The starting design was an 88-residue minibinder that lay with two helices and a C-terminal tail against its target, a putative inosine monophosphate dehydrogenase-related protein of the CBS domain family from Flavobacteriia.

Target: MGIKNFMGKRETAANVPQKFQVKDFMTRKLITFSPDQGITEVMDILLKQRITGGPVVDANNQLVGIISDTDLMHVIGESRYHNMPVGNRLVSDYMSLQPATIDEEADIFDAAARFLKTGHRRFPVTSEGKLIGQISRMDVIIAATKLKGDQWR

Starting design: FRVNARTPEERERKEARARELFAQMREVGEEFFRIFADYQRAARQAGGRRRRELMQELLDEMIAHLDEMNRLDEQLDVLAGKAGMIVW

Predicted structure:
């Protein structure tokens, strides 16, 4: 919280640190999937929305996985190889378990370092296991640009 | 990572290009970590104009490296047939 001067301008006091937490910069609106969802519906959503995947949440909004086009390629290979229909396959059959996440109170620059270390372009953001958003490299760039425009501290 | 290719020759060319891009991304990431370490060190020091100016320069460099990583990712997306998609 800043201290206002007589001109109404919010000052960053030299002794008050500015928050750099993921929750302050993350994207809150997400396309999500459920474990019980059929993979053909998911394929249609990925194509229509031009995304390669997304988080899987249960009925309690707990993050339980990530489904991706890579996961879905396994289904296509199995269908063609075994001549089996894909209509009975569920997200839970193919999703990645134990997804890498970032906590809402994590430092955005540590998140940036983690993108570069792991090659991930985005992470689900969680609070006590519940999905609350996502953070991407672009979100960090926007945050860093805002900090540059505001005086440090 | 998978390239989008119709023929073995196209796949070989695109895979070679992808390897070049991954090498560039590795270099960008390594430099980012050096700059980030300098940023963290400066952040622990006592405040003042010189410190703020240094941190602004380091932020500029960090932003530039993140932007370069995005540009390299976009080139990978073209090779994979995913141009313009949101990648998870």
């Amino acid at each position: 919280m800043g201290i206002k001067n007589f001109m109404g301008k919010r000052e960053t006091a030299a002794n008050v640190p500015q928050k750099f937490q993921v929750k302050d910069f993350m994207t809150r609106k997400l396309i999500t999937f459920s474990p019980d969802q059929g993979i053909t519906e998911v394929m249609d959503i990925l194509l229509k929305q031009r995304i390669t995947g997304g988080p899987v949440v249960d009925a309690n909004n707990q993050l339980v996985g990530i489904i991706s086009d890579t996961d879905l390629m396994h289904v296509i290979g199995e269908s063609r190889y075994h001549n089996m229909p894909v209509g009975n396959r569920l997200v839970s059959d193919y999703m990645s378990l134990q997804p890498a996440t970032i906590d809402e109170e994590a430092d955005i620059f540590d998140a940036a370092a983690r993108f570069l270390k792991t090659g991930h372009r985005r992470f689900p953001v969680t609070s006590e296991g519940k999905l609350i958003g996502q953070i991407s490299r672009m979100d960090v760039i926007i945050a860093a640009t805002k900090l540059k425009g505001d005086q440090w501290r | 990572f998978r390239v989008n290719a119709r023929t073995p020759e196209e796949r070989e060319r695109k895979e070679a290009r992808a390897r070049e891009l991954f090498a560039q991304m590795r270099e960008v990431g390594e430099e980012f970590f050096r700059i980030f370490a300098d940023y963290q060190r400066a952040a622990r020091q006592a405040g003042g104009r010189r410190r703020r100016e240094l941190m602004q320069e380091l932020l500029d460099e960090m932003i530039a490296h993140l932007d370069e990583m995005n540009r390299l990712d976009e080139q990978l997306d073209v090779l994979a047939g995913k141009a313009g998609m949101i990648v998870w």

The binder's helices covered a largely nonpolar patch around target Phe109, Ala113 and Leu116, and acidic residues on the second helix paired with target Arg121, Arg137 and Lys148. The tail ran along target residues 50 to 55. All structures and changes in binding described here were computed, not measured. Each mutant was built on, and compared with, the template, meaning the best design so far.

## Mutant 1

The mutations were glutamine 56 to asparagine and methionine 85 to tyrosine. Gln56 had grazed target Lys148 and Trp152, while Met85 lay against target Arg50, Ile51 and Thr52. According to the prediction, the pair made the binder better at holding the target, and this became the template. Asn56 stayed peripheral and Tyr85 kept methionine's partners. The ring may have covered them better, but neither mutation was tested alone.

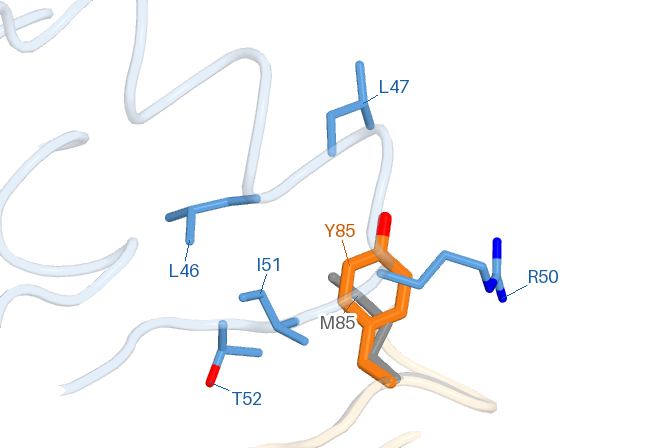
Methionine 85 to tyrosine near target Arg50, Ile51 and Thr52, with the old side chain gray, the new one orange and target residues blue. Dashes in these pictures mark polar contacts in a single prediction; some don't hold up in repeat predictions, and the text doesn't count them.

## Mutant 2

Methionine 25 to lysine changed a first-helix residue with no steady target contact. Engineered into the template, it preserved predicted binding and was not kept. The lysine found no partner either, which probably explains the indifference.

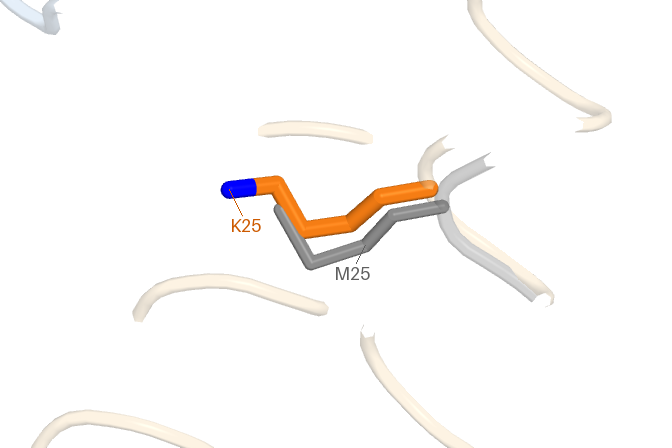
Methionine 25 to lysine, with no target residue close enough to draw.

## Mutant 3

This mutant combined aspartate 73 to lysine, aspartate 77 to asparagine and tyrosine 85 to phenylalanine. Both aspartates had formed salt bridges with target Arg121, Asp73 also with Arg137, and Tyr85 rested on target residues 50 to 52. After these mutations, the binder likely bound far more loosely. No reliable pose emerged. Removing two negative charges and adding a positive one beside arginines is the plausible cause, though it was not isolated.

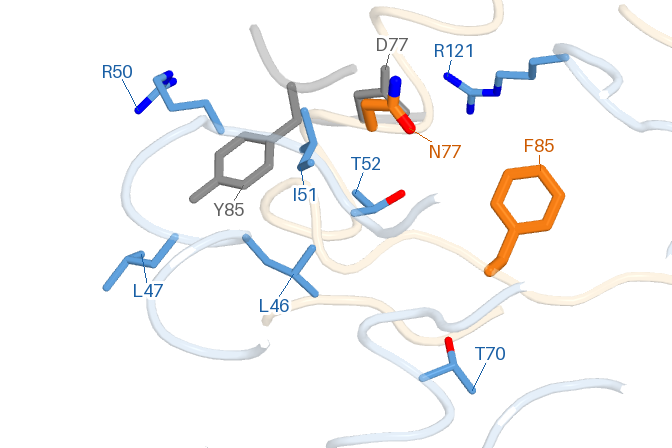
Tyrosine 85 to phenylalanine and aspartate 77 to asparagine, laid onto the template's pose near target Arg50, Ile51, Thr52 and Arg121.

## Mutant 4

Valine 87 to serine altered a tail residue that sat against target Thr52 and Arg121. Per the calculation, it appeared to compromise binding. Serine kept the backbone hydrogen bond to target Arg122 and added a bond to Arg121, but left Thr52. The polar gain apparently did not repay the lost nonpolar bulk.

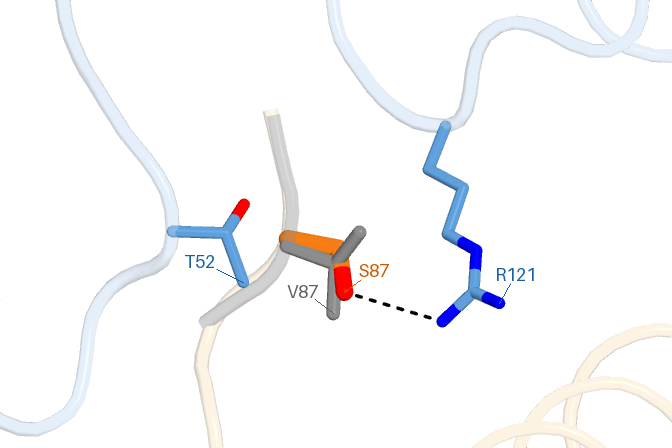
Valine 87 to serine beside target Thr52 and Arg121.

## Mutant 5

Methionine 69 to glycine removed a second-helix side chain lying on target Leu116 and Arg137. The model suggested this rendered the binder less potent at binding. Gly69 made only a backbone hydrogen bond to Arg137, and binder Phe33, Tyr39 and Val87 also lost contacts. Glycine probably left a gap and may have destabilized the helix.

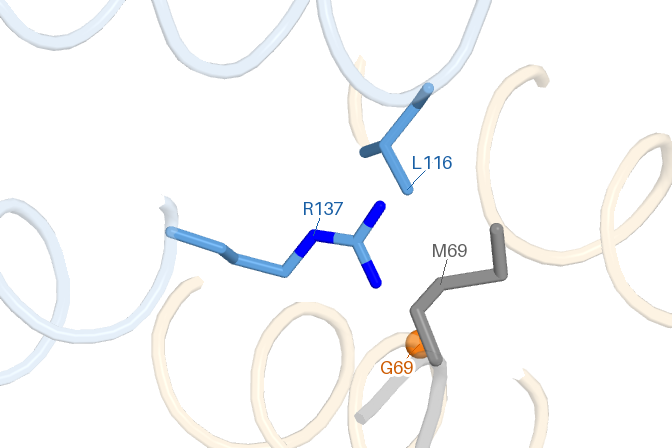
Methionine 69 to glycine beside target Leu116 and Arg137.

## Mutant 6

Tryptophan 88 to alanine shortened the terminal residue, which had nestled among target Gly53, Gly54, Pro55, Ile66, Arg122, Pro124 and Gln134. Predicted affinity decreased relative to the template. Alanine kept the backbone bond to target Thr52 but otherwise reached only Gly53, presumably leaving the pocket mostly empty.

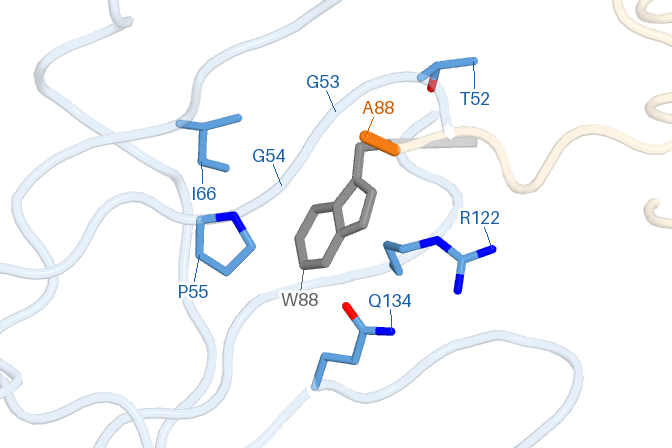
Tryptophan 88 to alanine among target Gly53, Pro55, Ile66, Arg122 and Gln134.

## Mutant 7

Valine 87 to isoleucine enlarged the residue next to target Thr52 and Arg121. The prediction had the binder no better or worse at holding the target, so valine stayed. Isoleucine kept the contacts with target Arg121 and Arg122 but, like serine, lost Thr52. Nonpolar bulk therefore seemed to matter more than that particular contact.

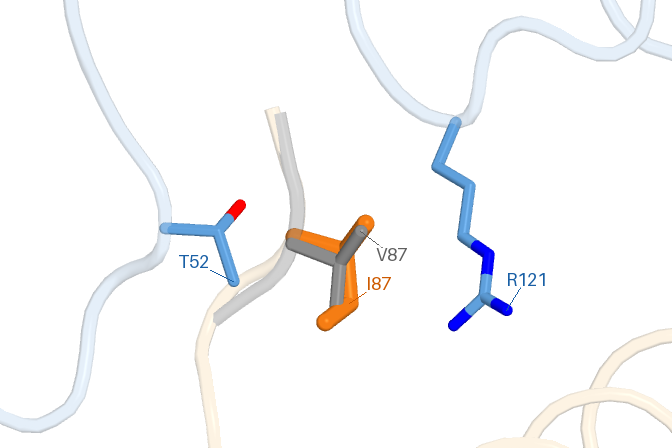
Valine 87 to isoleucine beside target Thr52 and Arg121.

## Mutant 8

The mutations were phenylalanine 33 to glutamine, asparagine 56 to tryptophan and tyrosine 85 to tryptophan. Phe33 had covered target Ala113, Leu116 and Lys117, Asn56 had skimmed the region of target Lys148, and Tyr85 lay along target residues 50 to 52. Built into the template, the set preserved predicted binding and was not adopted. Gln33 held only Ala113, adding a hydrogen bond to its backbone. Trp56 settled on target Lys148, Trp152 and Arg153, and Trp85 traded target Thr52 for Leu47. Gains and losses may have cancelled.

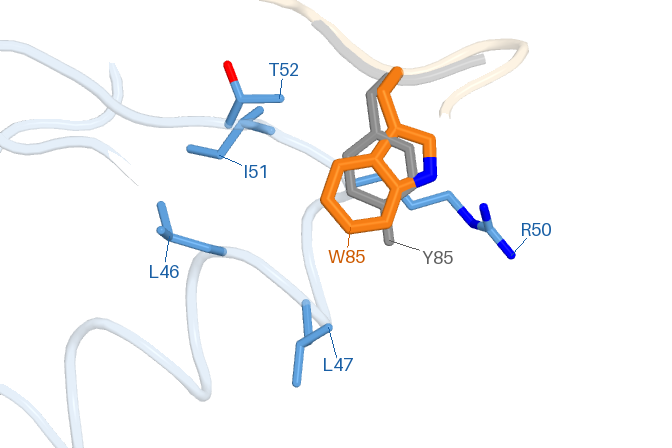
Tyrosine 85 to tryptophan near target Leu47, Arg50, Ile51 and Thr52.

## Mutant 9

This mutant carried phenylalanine 36 to tryptophan, aspartate 77 to leucine and glycine 84 to glutamine. Phe36 had touched target Phe109, Asp110 and Ala113, Asp77 paired with target Arg121, and Gly84 brushed target Arg50. Afterwards, binding was likely much looser. Trp36 retained only Phe109, Leu77 lost the salt bridge, and Gln84 remained marginal. As in mutant 3, a large drop accompanied the loss of Asp77, which implicates it without proving it responsible.

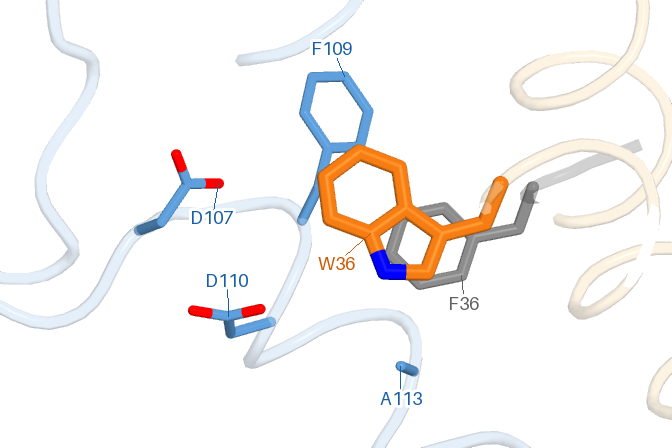
Phenylalanine 36 to tryptophan near target Phe109, Asp110 and Ala113.

## Mutant 10

Phenylalanine 36 to tyrosine came with valine 87 to leucine and tryptophan 88 to tyrosine. The originals had sat, respectively, by target Phe109, against target Thr52 and Arg121, and in the pocket around target Pro55. In the model, the combination appeared to weaken binding. Tyr36 hydrogen-bonded to target Asp110 but left Ala113, while Leu87 kept valine's partners. Tyr88 gained a hydrogen bond to target Gln134 but lost Pro124 and the bond to Gly53. Either tyrosine may have fitted less well.

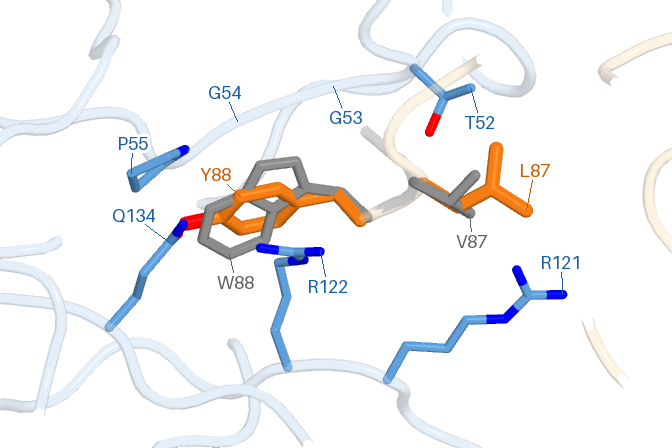
Tryptophan 88 to tyrosine and valine 87 to leucine near target Thr52, Pro55, Arg121 and Gln134.

## Mutant 11

Asparagine 70 to aspartate put a charge on a residue that hydrogen-bonded to target Arg137. By the prediction, this may have left the binder less potent at binding. Asp70 did form a salt bridge with Arg137, so the contacts do not explain the result.

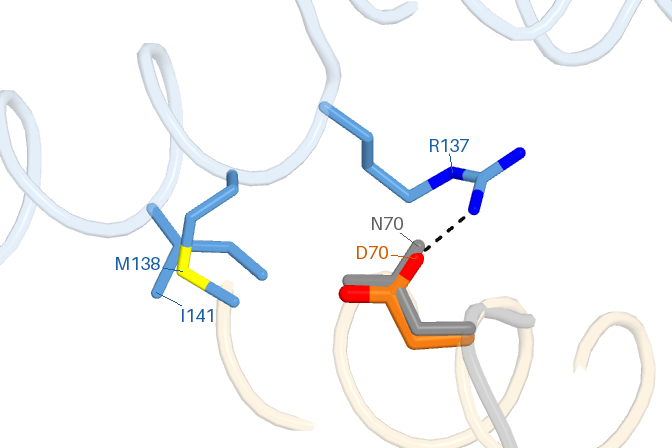
Asparagine 70 to aspartate near target Arg137, Met138 and Ile141.

## Mutant 12

Phenylalanine 36 to tyrosine was paired with tyrosine 85 to lysine. Phe36 had contacted target Phe109, Asp110 and Ala113, and Tyr85 target Arg50, Ile51 and Thr52. Computed affinity fell below the template's. Tyr36 again bonded to Asp110 and left Ala113, while Lys85 lost Ile51 and brought a positive charge near Arg50. Either could have been the cost.

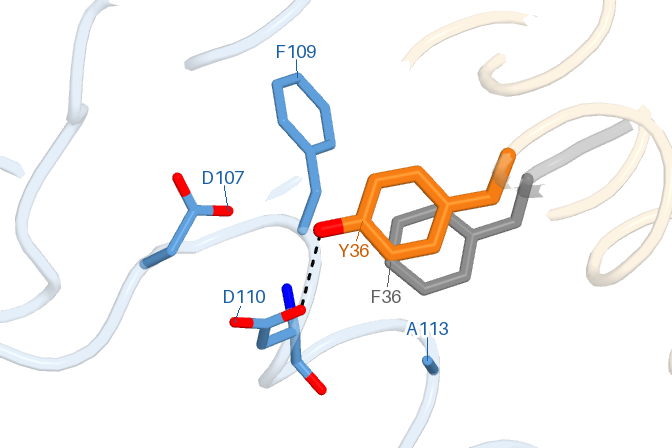
Phenylalanine 36 to tyrosine near target Phe109, Asp110 and Ala113.

## Mutant 13

Methionine 55 to glutamate changed a second-helix residue with no steady target contact. According to the prediction, the binder held the target better, and this became the template. Glu55 only grazed target Gln151, but packing shifted elsewhere. Binder Leu58 gained target Phe109, and binder Met62 gained target Ile108 and Ala112, while the first helix's Phe32 and Phe36 lost contacts. The benefit may have come indirectly, from a reseated second helix.

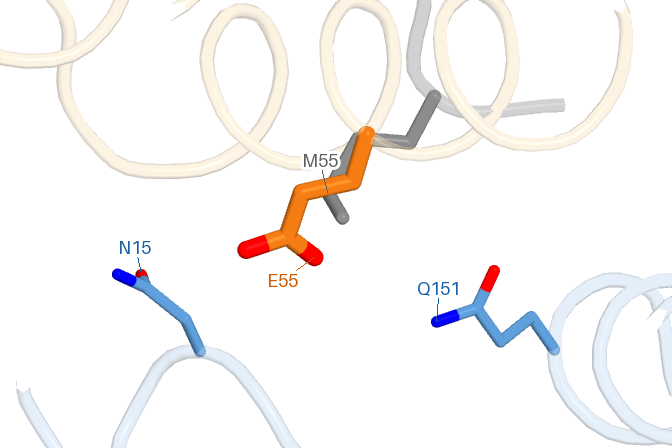
Methionine 55 to glutamate near target Asn15 and Gln151.

## Mutant 14

The mutations were methionine 25 to lysine, phenylalanine 36 to methionine and isoleucine 86 to leucine. Met25 now skimmed target Gly119 and Arg137, Phe36 had no steady partner, and Ile86 lay on target Ile51 and Arg122 with backbone bonds to Arg50 and Thr52. Engineered into the template, the set tightened predicted binding and was carried forward. Lys25 hydrogen-bonded to the Gly119 backbone despite nearby target arginines, Met36 reached target Phe6, and Leu86 kept isoleucine's contacts. The new contacts may have helped, but credit cannot be divided, and Lys25 alone had been neutral on the earlier template.

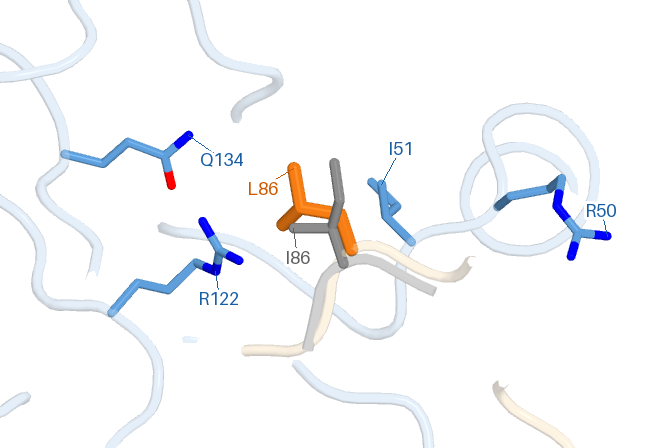
Isoleucine 86 to leucine near target Arg50, Ile51 and Arg122.

## Mutant 15

This mutant combined arginine 2 to isoleucine, phenylalanine 33 to leucine and glutamine 40 to lysine. Arg2 had rested on target Met73, Phe33 on target Ala113, Leu116 and Lys117, and Gln40 had brushed target Met7. After these mutations, the binder likely bound as before, and the template stood. Ile2 kept Met73, Leu33 gave up only Leu116, and Lys40 grazed target Phe6, suggesting tolerant positions.

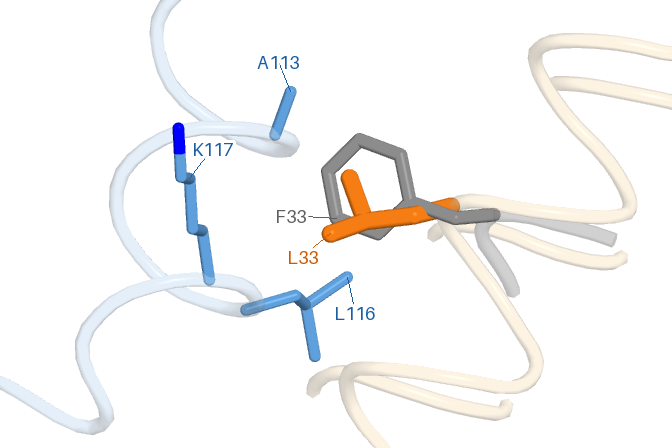
Phenylalanine 33 to leucine beside target Ala113, Leu116 and Lys117.

## Mutant 16

Aspartate 67 to glutamate came with methionine 69 to phenylalanine. Asp67 had just reached target Ile141, and Met69 lay on target Leu116, Gly119 and Arg137. Per the calculation, the pair appeared neutral, and it was not kept. Glu67 packed against Ile141 and Phe69 held Leu116 and Arg137, but both Phe69 and binder Lys25 lost Gly119. Unlike glycine, phenylalanine seemed to supply enough bulk.

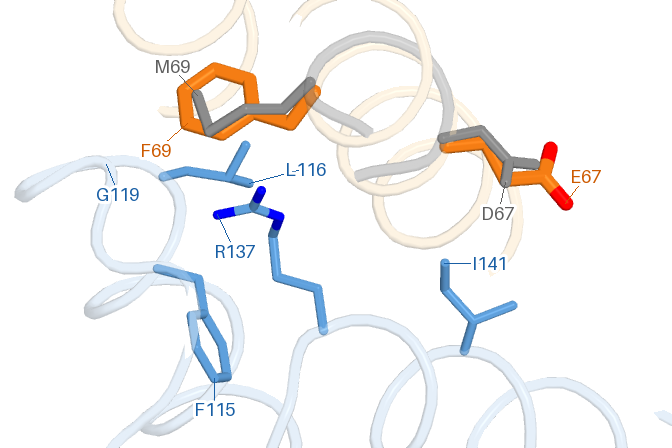
Methionine 69 to phenylalanine and aspartate 67 to glutamate near target Leu116, Gly119, Arg137 and Ile141.

## The best design and what the target favored

The best design was mutant 14, carrying Lys25, Met36, Glu55, Asn56, Tyr85 and Leu86. It was predicted to bind far better than the start, with a confidently modelled interface.

Final design: FRVNARTPEERERKEARARELFAQKREVGEEFFRIMADYQRAARQAGGRRRRELENELLDEMIAHLDEMNRLDEQLDVLAGKAGYLVW

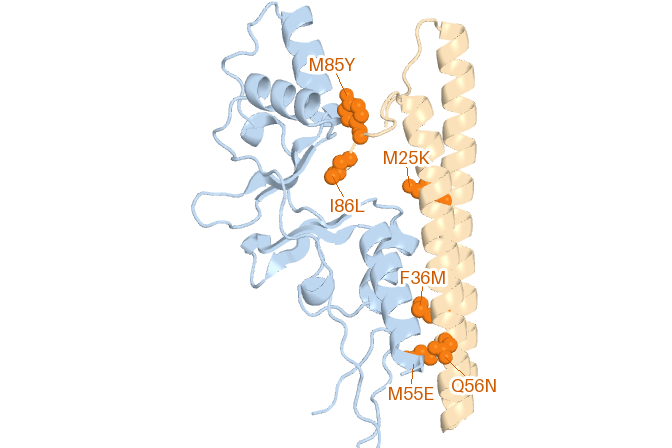
The final complex, with the target pale blue, the binder pale orange and side chains that differ from the start as orange spheres.

The predictions favored a second helix that laid nonpolar residues, notably Leu58, Leu59, Met62, Leu66 and a bulky residue at 69, across target Phe109, Leu116 and Ile141. They favored keeping binder Asp73 and Asp77 opposite target Arg121 and Arg137, although that evidence came from combined mutations, and neutral asparagine at 70. In the tail, they favored backbone hydrogen bonds to target Arg50, Thr52 and Arg122, tryptophan at 88, valine or isoleucine at 87, and probably an aromatic at 85. Binder position 33 seemed tolerant, and glutamate at 55 helped from the edge of the interface.

The predictions argued against shrinking binder residues 69 or 88, placing serine at 87 or removing the acids at 73 and 77, and less clearly against tyrosine or tryptophan at 36. A new hydrogen bond or salt bridge did not by itself ensure better predicted binding.